Nanobody design against the FdxN element excision controlling factor protein

The target is the bacterial FdxN element excision controlling factor protein.

Target sequence: MIKNNKMEKLERYRTCIKQLLTDYASLSPSDGEAETELVFDTDRDHYQVVYTGWKNRKPMYGCVLHLDIKGEKIWIQHDGTEIGIADELVKLGVPKSDIVLAFHEPLIRWYTGFAVG

Starting nanobody, numbered sequentially along the chain: DVQLVESGGGLVQAGGSLRLSCAASGFTFSNFSMYWGRQAPGKGREWVSGIRSFRGTTYYADSVKGRFTISRDNAKNTLYLQMNNLKPEDTALYYCARPIIGDAKSYYWGQGTQVTVSS

A model of the two together, with the target as the first chain:
């Protein structure tokens, strides 16, 4: 097995994830009371977009997107977007066989056309 | 290198229209959300409009909603801003922008194109 091909694939996936999450987060909420933040751990391959801030005297915190790279595949742990981030990854050149919809229980994954694990 | 070149600005009377263009190069245009911002003299840069990379969903600042229309032509690597019913307060240097990967608050900006709306 040639390690250079694996490392090139993983680096491409890291770039796709960072590009996609940055692009999504750059369209910030209009009122300025909440903020989207990028949380990228490239050493352990954990990638998030989170909301922080305050609205109506209550703290606003939530994960909008959480993607991991595990086993040379992209695991979508959480997708709070209306657009569906998996299809965006496919458009960027990630094959469906390398995308796991981790927010679905494993049995349901068989019927999605994406990877089961 | 990322390059963004705006054009189509000019002098126009209030109530008039202009169409701005932004020619993009140095990146895969269809993969990025794109933005228009503007800067009036003595003021900071303000966000005007945005269009997502996927499905083309559009967004507008309240001050331009209903008057401005953002669009893109991915085959021509070009972003547009149709500006109708222009007002003197729309006078500004208009910039197109693309986000910098890894930082949702930093952008590549063009040189800008001047829009001047006379009463």
């Amino acid at each position: 097995m040639i390690k250079n091909n694996k490392m090139e694939k993983l680096e491409r996936y890291r770039t796709c994830i960072k590009q996609l999450l940055t692009d999504y987060a750059s369209l910030s909420p209009s009122d300025g009371e909440a903020e989207t933040e990028l949380v990228f751990d490239t050493d352990r391959d954990h990638y998030q977009v989170v909301y922080t801030g305050w609205k109506n005297r209550k703290p606003m915190y939530g994960c909008v997107l959480h993607l991991d790279i595990k086993g040379e595949k992209i695991w979508i742990q959480h997708d709070g977007t209306e657009i569906g981030i998996a299809d965006e990854l496919v458009k960027l050149g990630v094959p469906k066989s390398d995308i796991v919809l981790a927010f679905h229980e494993p049995l349901i994954r068989w019927y999605t056309g994406f990877a089961v694990g | 290198d990322v390059q963004l070149v705006e054009s189509g600005g000019g002098l126009v009377q209030a109530g008039g229209s202009l169409r701005l263009s932004c020619a993009a190069s140095g990146f895969t245009f269809s993969n990025f959300s794109m933005y228009w911002g503007r800067q009036a003299p003595g003021k900071g840069r303000e966000w005007v409009s945005g269009i997502r990379s996927f499905r083309g969903t559009t967004y507008y600042a309240d001050s331009v909603k209903g008057r401005f229309t953002i669009s893109r032509d991915n085959a021509k690597n070009t972003l547009y801003l149709q500006m109708n019913n222009l007002k003197p307060e729309d006078t500004a240097l208009y910039y197109c922008a693309r986000p910098i990967i890894g930082d949702a608050k930093s952008y590549y900006w063009g040189q800008g194109t001047q829009v001047t709306v006379s009463s």

All structures and effects on binding described here are computed predictions, not measurements.

Round 1 makes two changes in the binder's CDR1, Phe32Ser and Ser33Asn. In the starting design, which is the first reference, Phe32 rests against target Gln19, and Ser33 hydrogen bonds to target Asp23 through both backbone and side chain. The modelled interaction gets weaker. The variant has no reliable placement on the target, and the loss of the ring cannot be separated from the loss of the serine.

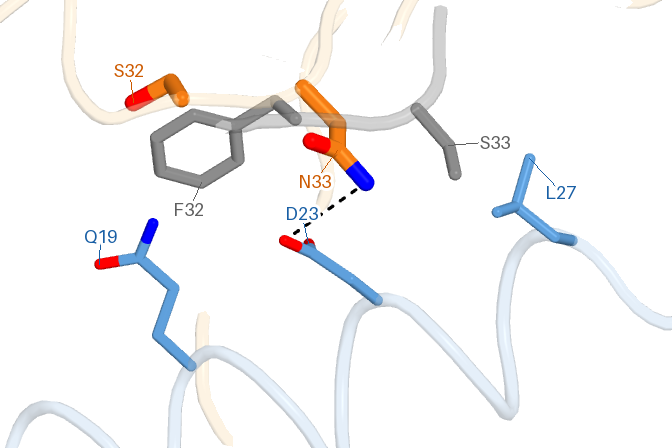
Phe32Ser and Ser33Asn, with old side chains in gray, new ones in orange, and target Gln19, Asp23 and Leu27 in blue. Throughout, dashed lines are the polar contacts of just the one model drawn; the discussion ignores those that don't recur across predictions.

Round 2 tries Lys105Ala in CDR3, where the lysine forms a salt bridge with target Glu35. The result is a weaker modelled interaction, with no trustworthy pose to inspect. Either the positive charge or the long side chain may be useful here.

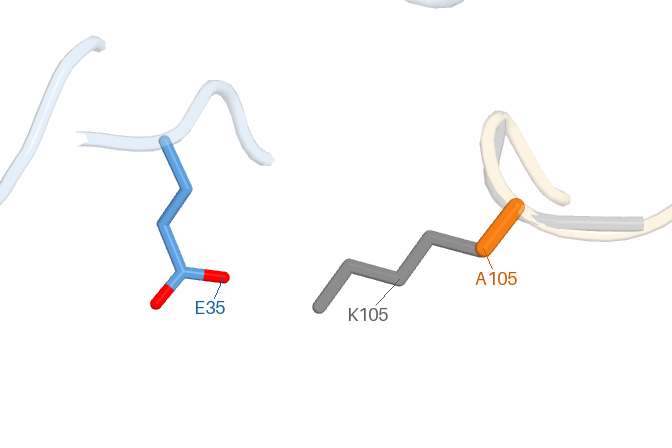
Lys105Ala beside target Glu35.

In round 3, Arg52Met replaces a CDR2 arginine that lies against target Tyr24 and Leu27. The modelled interaction weakens, and the binder's position becomes uncertain. Methionine offers a flexible nonpolar chain, so the arginine's charged, hydrogen-bonding tip may be what is missed.

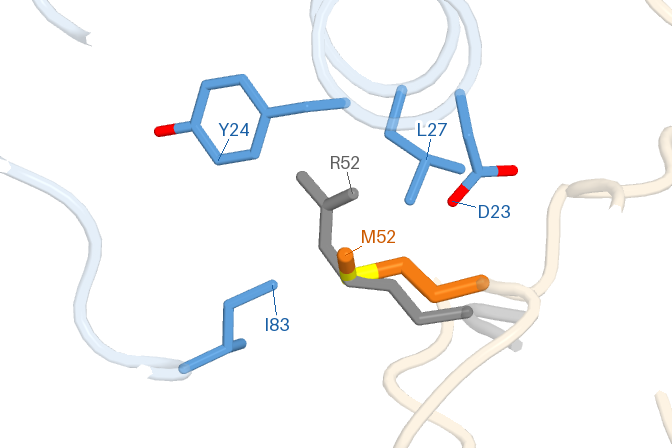
Arg52Met with target Asp23, Tyr24, Leu27 and Ile83.

Round 4 introduces Ala104Leu in CDR3, where the alanine touches target Ala25 and Leu38. The modelled interaction gets stronger, and this design becomes the reference. Leucine keeps both contacts and also reaches target Ser26 and Thr36, probably filling space between the target's helix and strand that a methyl group leaves open. The salt bridge from binder Lys105 to target Glu35 disappears, so a design can improve without it.

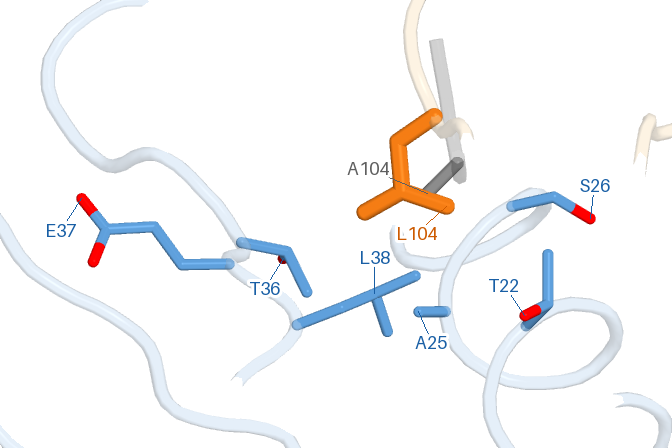
Ala104Leu among target Ala25, Ser26, Thr36 and Leu38.

Round 5 pairs Asn31Asp with Phe32Trp in CDR1. Asn31 contacts target Leu92, and Phe32 contacts target Gln19. Together the changes strengthen the modelled interaction, and both join Leu104 in the reference. Asp31 still touches target Leu92, while Trp32 spans target Gln19 and Asp23, a helical turn apart. The wider ring is a plausible source of the gain, though this round alone cannot divide the credit.

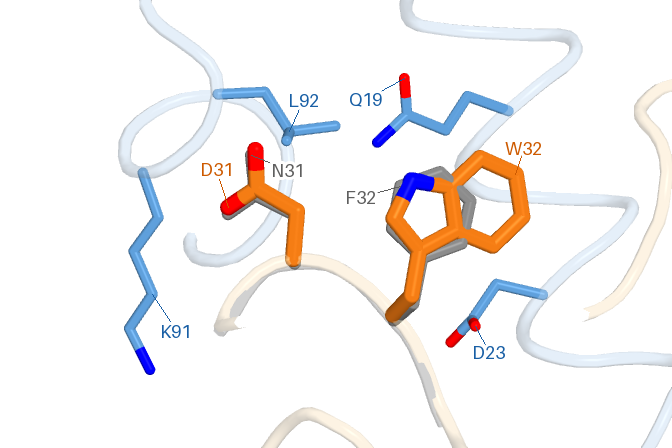
Asn31Asp and Phe32Trp with target Gln19, Asp23, Lys91 and Leu92.

Round 6 tests Leu104Pro at the leucine that meets target Ala25, Ser26, Thr36 and Leu38. The modelled interaction is weaker than the reference's. Proline keeps the other contacts but loses target Thr36, and the return of the salt bridge between binder Lys105 and target Glu35 does not compensate. Its shorter reach or its constraint on the backbone may be responsible.

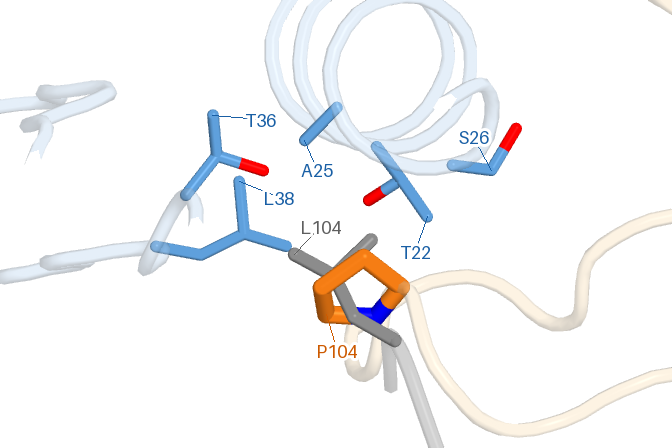
Leu104Pro near target Ala25, Ser26, Thr36 and Leu38.

In round 7, Trp32Phe restores the original residue where tryptophan covers target Gln19 and Asp23. This weakens the modelled interaction. Phenylalanine reaches only Gln19 on the target. Because binder Asp31 stays in place, the comparison shows that tryptophan contributes in its own right, probably by covering more of the helix.

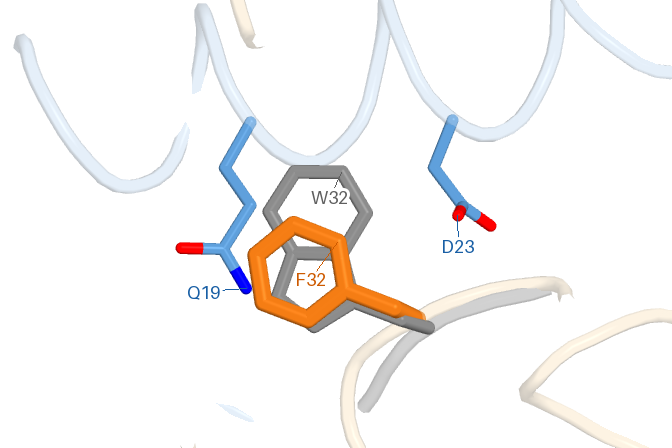
Trp32Phe next to target Gln19 and Asp23.

Round 8 changes the same tryptophan, with its contacts to target Gln19 and Asp23, by Trp32Asn. The modelled interaction gets much weaker, and no dependable complex emerges. A small amide could in principle hydrogen bond to these polar residues, but it appears to be a poor substitute for a broad ring.

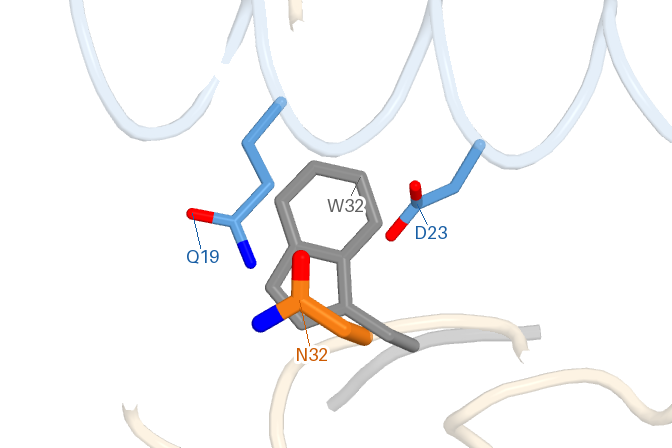
Trp32Asn next to target Gln19 and Asp23.

Round 9 applies Ser33Asn alone. In the reference, the serine hydrogen bonds to target Asp23 through backbone and side chain and also touches target Leu27. A far weaker modelled interaction follows. The binder cannot be placed with confidence, but a reasonable inference is that the longer amide does not fit where the small hydroxyl meets the aspartate.

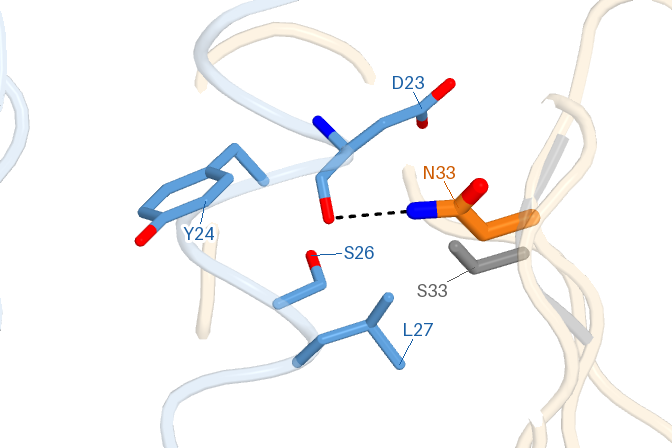
Ser33Asn with target Asp23, Tyr24, Ser26 and Leu27.

Round 10 makes Ile101Val in CDR3, where the isoleucine leans on target Lys18 and Gln19. The modelled interaction is about unchanged, and the reference keeps isoleucine. Valine retains target Lys18 and gives up Gln19, which suggests that the extra carbon and its contact add little.

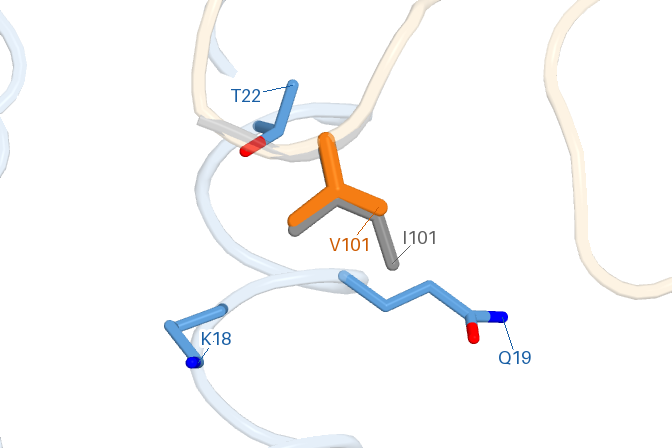
Ile101Val beside target Lys18, Gln19 and Thr22.

Round 11 combines Trp32Phe and Leu104Pro. The tryptophan lies on target Gln19 and Asp23, and the leucine on target Ala25, Ser26, Thr36 and Leu38. The modelled interaction weakens greatly. Each change alone still gives a defined complex, but the pair does not, perhaps because CDR1 and CDR3 lose some of their hold at the same time.

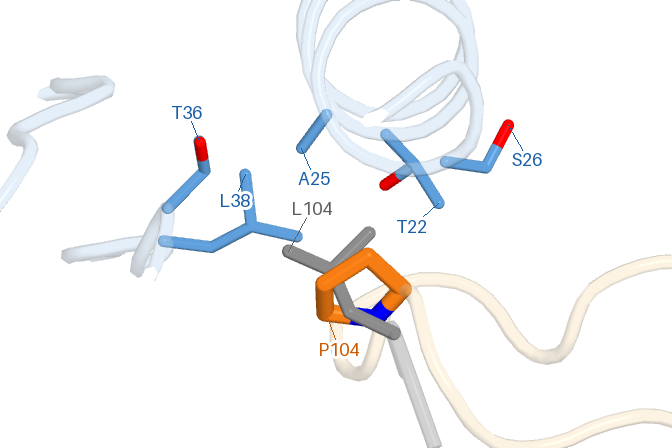
Leu104Pro, one of the paired changes, with target Ala25, Ser26, Thr36 and Leu38.

In round 12, Gly102Arg adds a side chain to a CDR3 residue whose backbone hydrogen bonds to target Thr22. The modelled interaction becomes much weaker, leaving no credible pose. A long, positive side chain may be hard to accommodate so close to the helix and to target Lys18, or the loop may rely on glycine's flexibility.

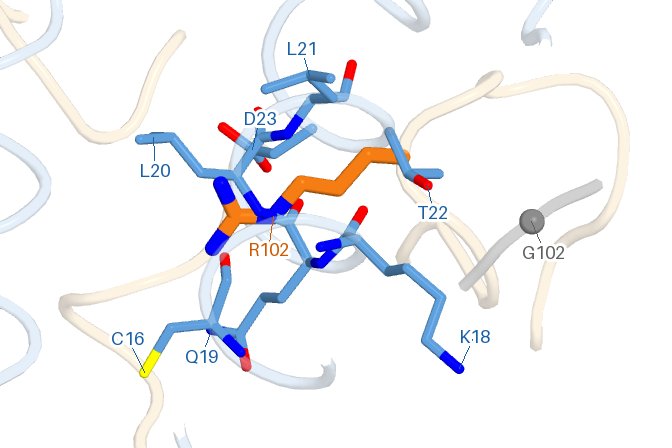
Gly102Arg laid onto the earlier design's pose, with target Lys18, Gln19, Thr22 and Asp23.

Round 13 exchanges isomers with Leu104Ile, at the position touching target Ala25, Ser26, Thr36 and Leu38. The modelled interaction comes out weaker. Isoleucine touches the same residues, so the contacts do not explain the result. Branching closer to the backbone may give a less comfortable fit.

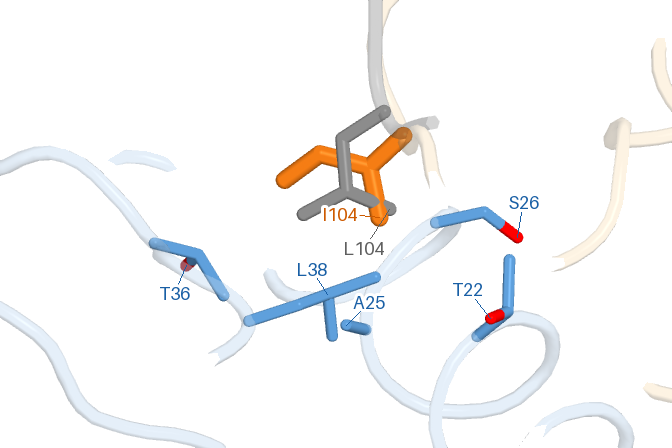
Leu104Ile among target Ala25, Ser26, Thr36 and Leu38.

Round 14 brings Trp32Arg together with Pro99His. Trp32 covers target Gln19 and Asp23, and Pro99 in CDR3 sits against target Ser26. The pair makes the modelled interaction weaker. Both new residues keep those contacts, and Arg32 adds a salt bridge to target Asp23. Elsewhere, binder Asp31 gains a backbone hydrogen bond to target Gln19, and binder Leu104 reaches target Thr22.

However, binder Ser33 trades its side-chain hydrogen bond to target Asp23 for simple contact and loses target Leu27, while binder Tyr35 loses its bond to the backbone of target Ser26. The arginine may compete with the serine for the aspartate, although the histidine could also be shifting the interface.

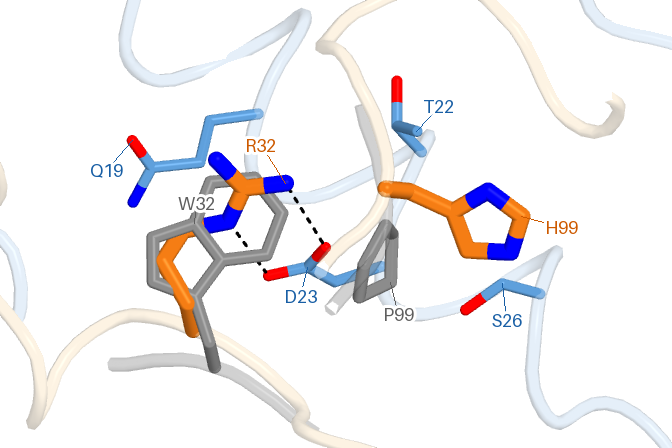
Trp32Arg and Pro99His with target Gln19, Thr22, Asp23 and Ser26.

Round 15 tries Asp31Gln with Trp32Phe, where the aspartate touches target Leu92 and the tryptophan touches target Gln19 and Asp23. The modelled interaction gets weaker. Gln31 keeps target Leu92 and adds a hydrogen bond to target Gln19, while Phe32 loses target Asp23. The outcome resembles that of Trp32Phe alone, so the new bond apparently does not make up for the smaller ring.

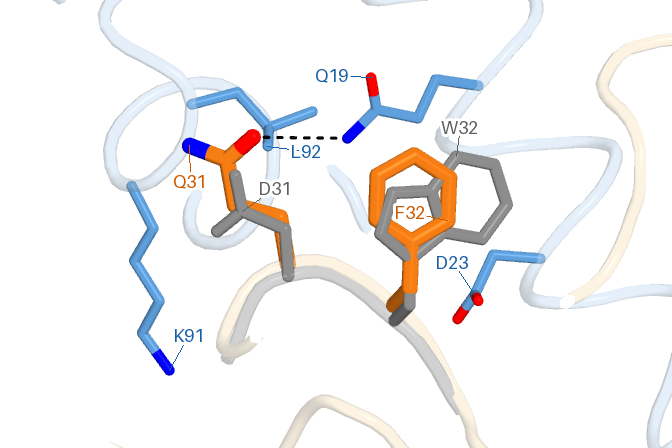
Asp31Gln and Trp32Phe with target Gln19, Asp23, Lys91 and Leu92.

Round 16 makes Tyr35His in CDR1. The tyrosine presses against target Ser26 and Leu27, hydrogen bonding to the backbone of both and to the serine's side chain. The modelled interaction grows stronger, and His35 is carried into the reference. Histidine still touches both residues and bonds to the Ser26 side chain, but the backbone bonds are gone. The contacts alone do not account for the gain; a smaller polar ring may simply sit more easily here.

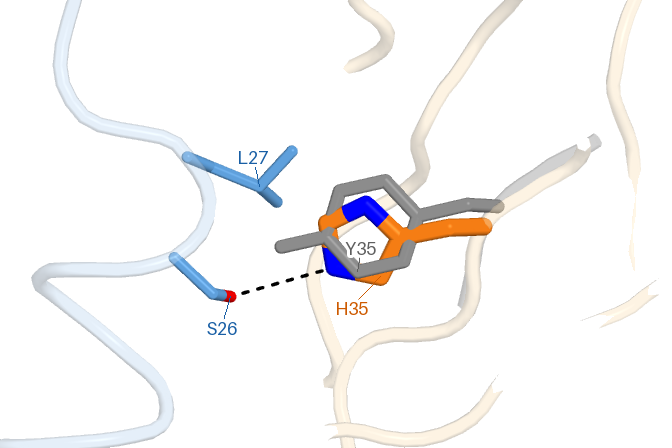
Tyr35His beside target Ser26 and Leu27.

Round 17 combines Arg52Tyr and Gly102His. In the current reference, Arg52 lies against target Tyr24 and Leu27 and hydrogen bonds to the Tyr24 backbone, while the Gly102 backbone bonds to target Thr22. The outcome is a weaker modelled interaction. Tyr52 keeps both neighbors but hydrogen bonds to target Glu88 instead. His102 preserves the bond to Thr22 and reaches target Leu38 and Phe40, and binder Phe54 picks up target Asp87. Losing the arginine's bond or straining the CDR3 loop might outweigh these additions, but neither change is isolated.

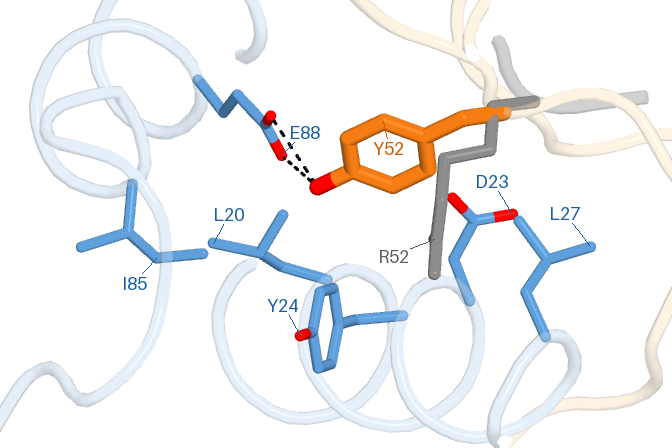
Arg52Tyr with target Asp23, Tyr24, Leu27 and Glu88.

In round 18, Trp32Ser accompanies Ile101His. The tryptophan contacts target Gln19 and Asp23, and the isoleucine contacts target Lys18 and Gln19. The modelled interaction is far weaker, and the arrangement of the complex is unresolved. Removing the large ring could be enough, as with Trp32Asn, so the effect of the histidine remains unknown.

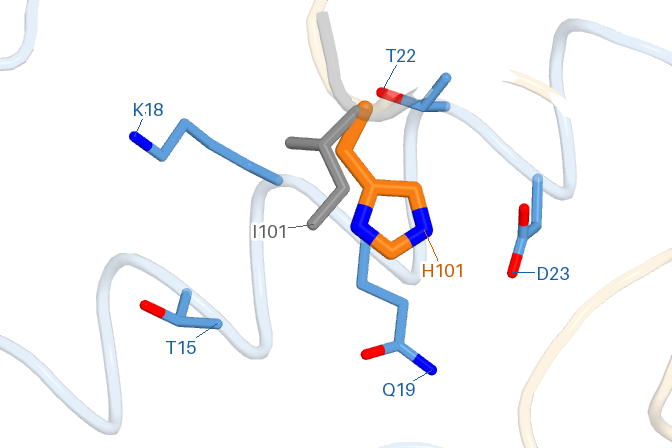
Ile101His near target Thr15, Lys18, Gln19 and Thr22.

Round 19 pairs Tyr59Ile in CDR2 with Leu104Val. Tyr59 touches target Leu27, and Leu104 meets target Ala25, Ser26, Thr36 and Leu38. These changes weaken the modelled interaction. Ile59 still reaches Leu27, whereas Val104 keeps only target Ala25 and Leu38, as the original alanine does. The shorter side chain at 104 is a likely cause, though the change at 59 may contribute.

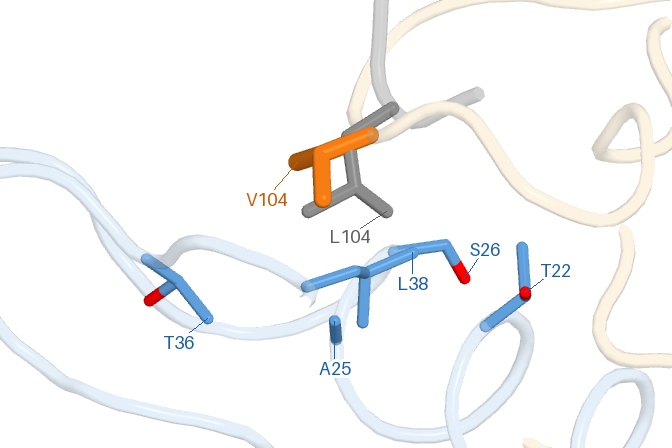
Leu104Val among target Ala25, Ser26, Thr36 and Leu38.

The best design overall is the reference from round 16, carrying Asn31Asp, Phe32Trp, Tyr35His and Ala104Leu. Its modelled interaction is much stronger than that of the starting nanobody, and its interface is predicted with moderate confidence.

Final sequence: DVQLVESGGGLVQAGGSLRLSCAASGFTFSDWSMHWGRQAPGKGREWVSGIRSFRGTTYYADSVKGRFTISRDNAKNTLYLQMNNLKPEDTALYYCARPIIGDLKSYYWGQGTQVTVSS

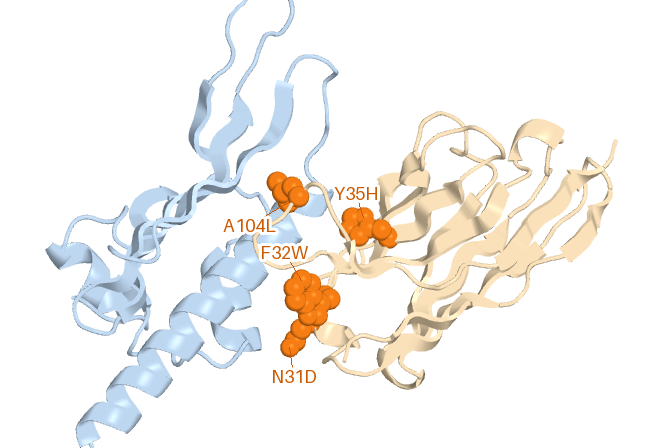
The whole final complex, with the target in pale blue, the binder in pale orange and the side chains that differ from the start as orange spheres.

The predictions favor a binder that fits closely along the target helix from Lys18 to Leu27. On the binder, that means a broad tryptophan at 32 over target Gln19 and Asp23, a small serine at 33 hydrogen bonding to target Asp23, and histidine in preference to tyrosine at 35 against target Ser26 and Leu27. At 104 they favor leucine, whose length and shape link the target helix to Thr36 and Leu38 on the strand. They also support keeping binder Arg52, Gly102 and Lys105. Position 101 accepts isoleucine or valine, while the separate value of Asp31, Tyr59 and Pro99 is untested.

The predictions argue against smaller side chains at binder position 32, asparagine at 33, arginine at 102, and alanine, proline or isoleucine at 104. Extra contacts alone are a poor guide on this surface: several variants gain a salt bridge or hydrogen bond and still have a weaker modelled interaction, so preserving the existing fit appears to matter more.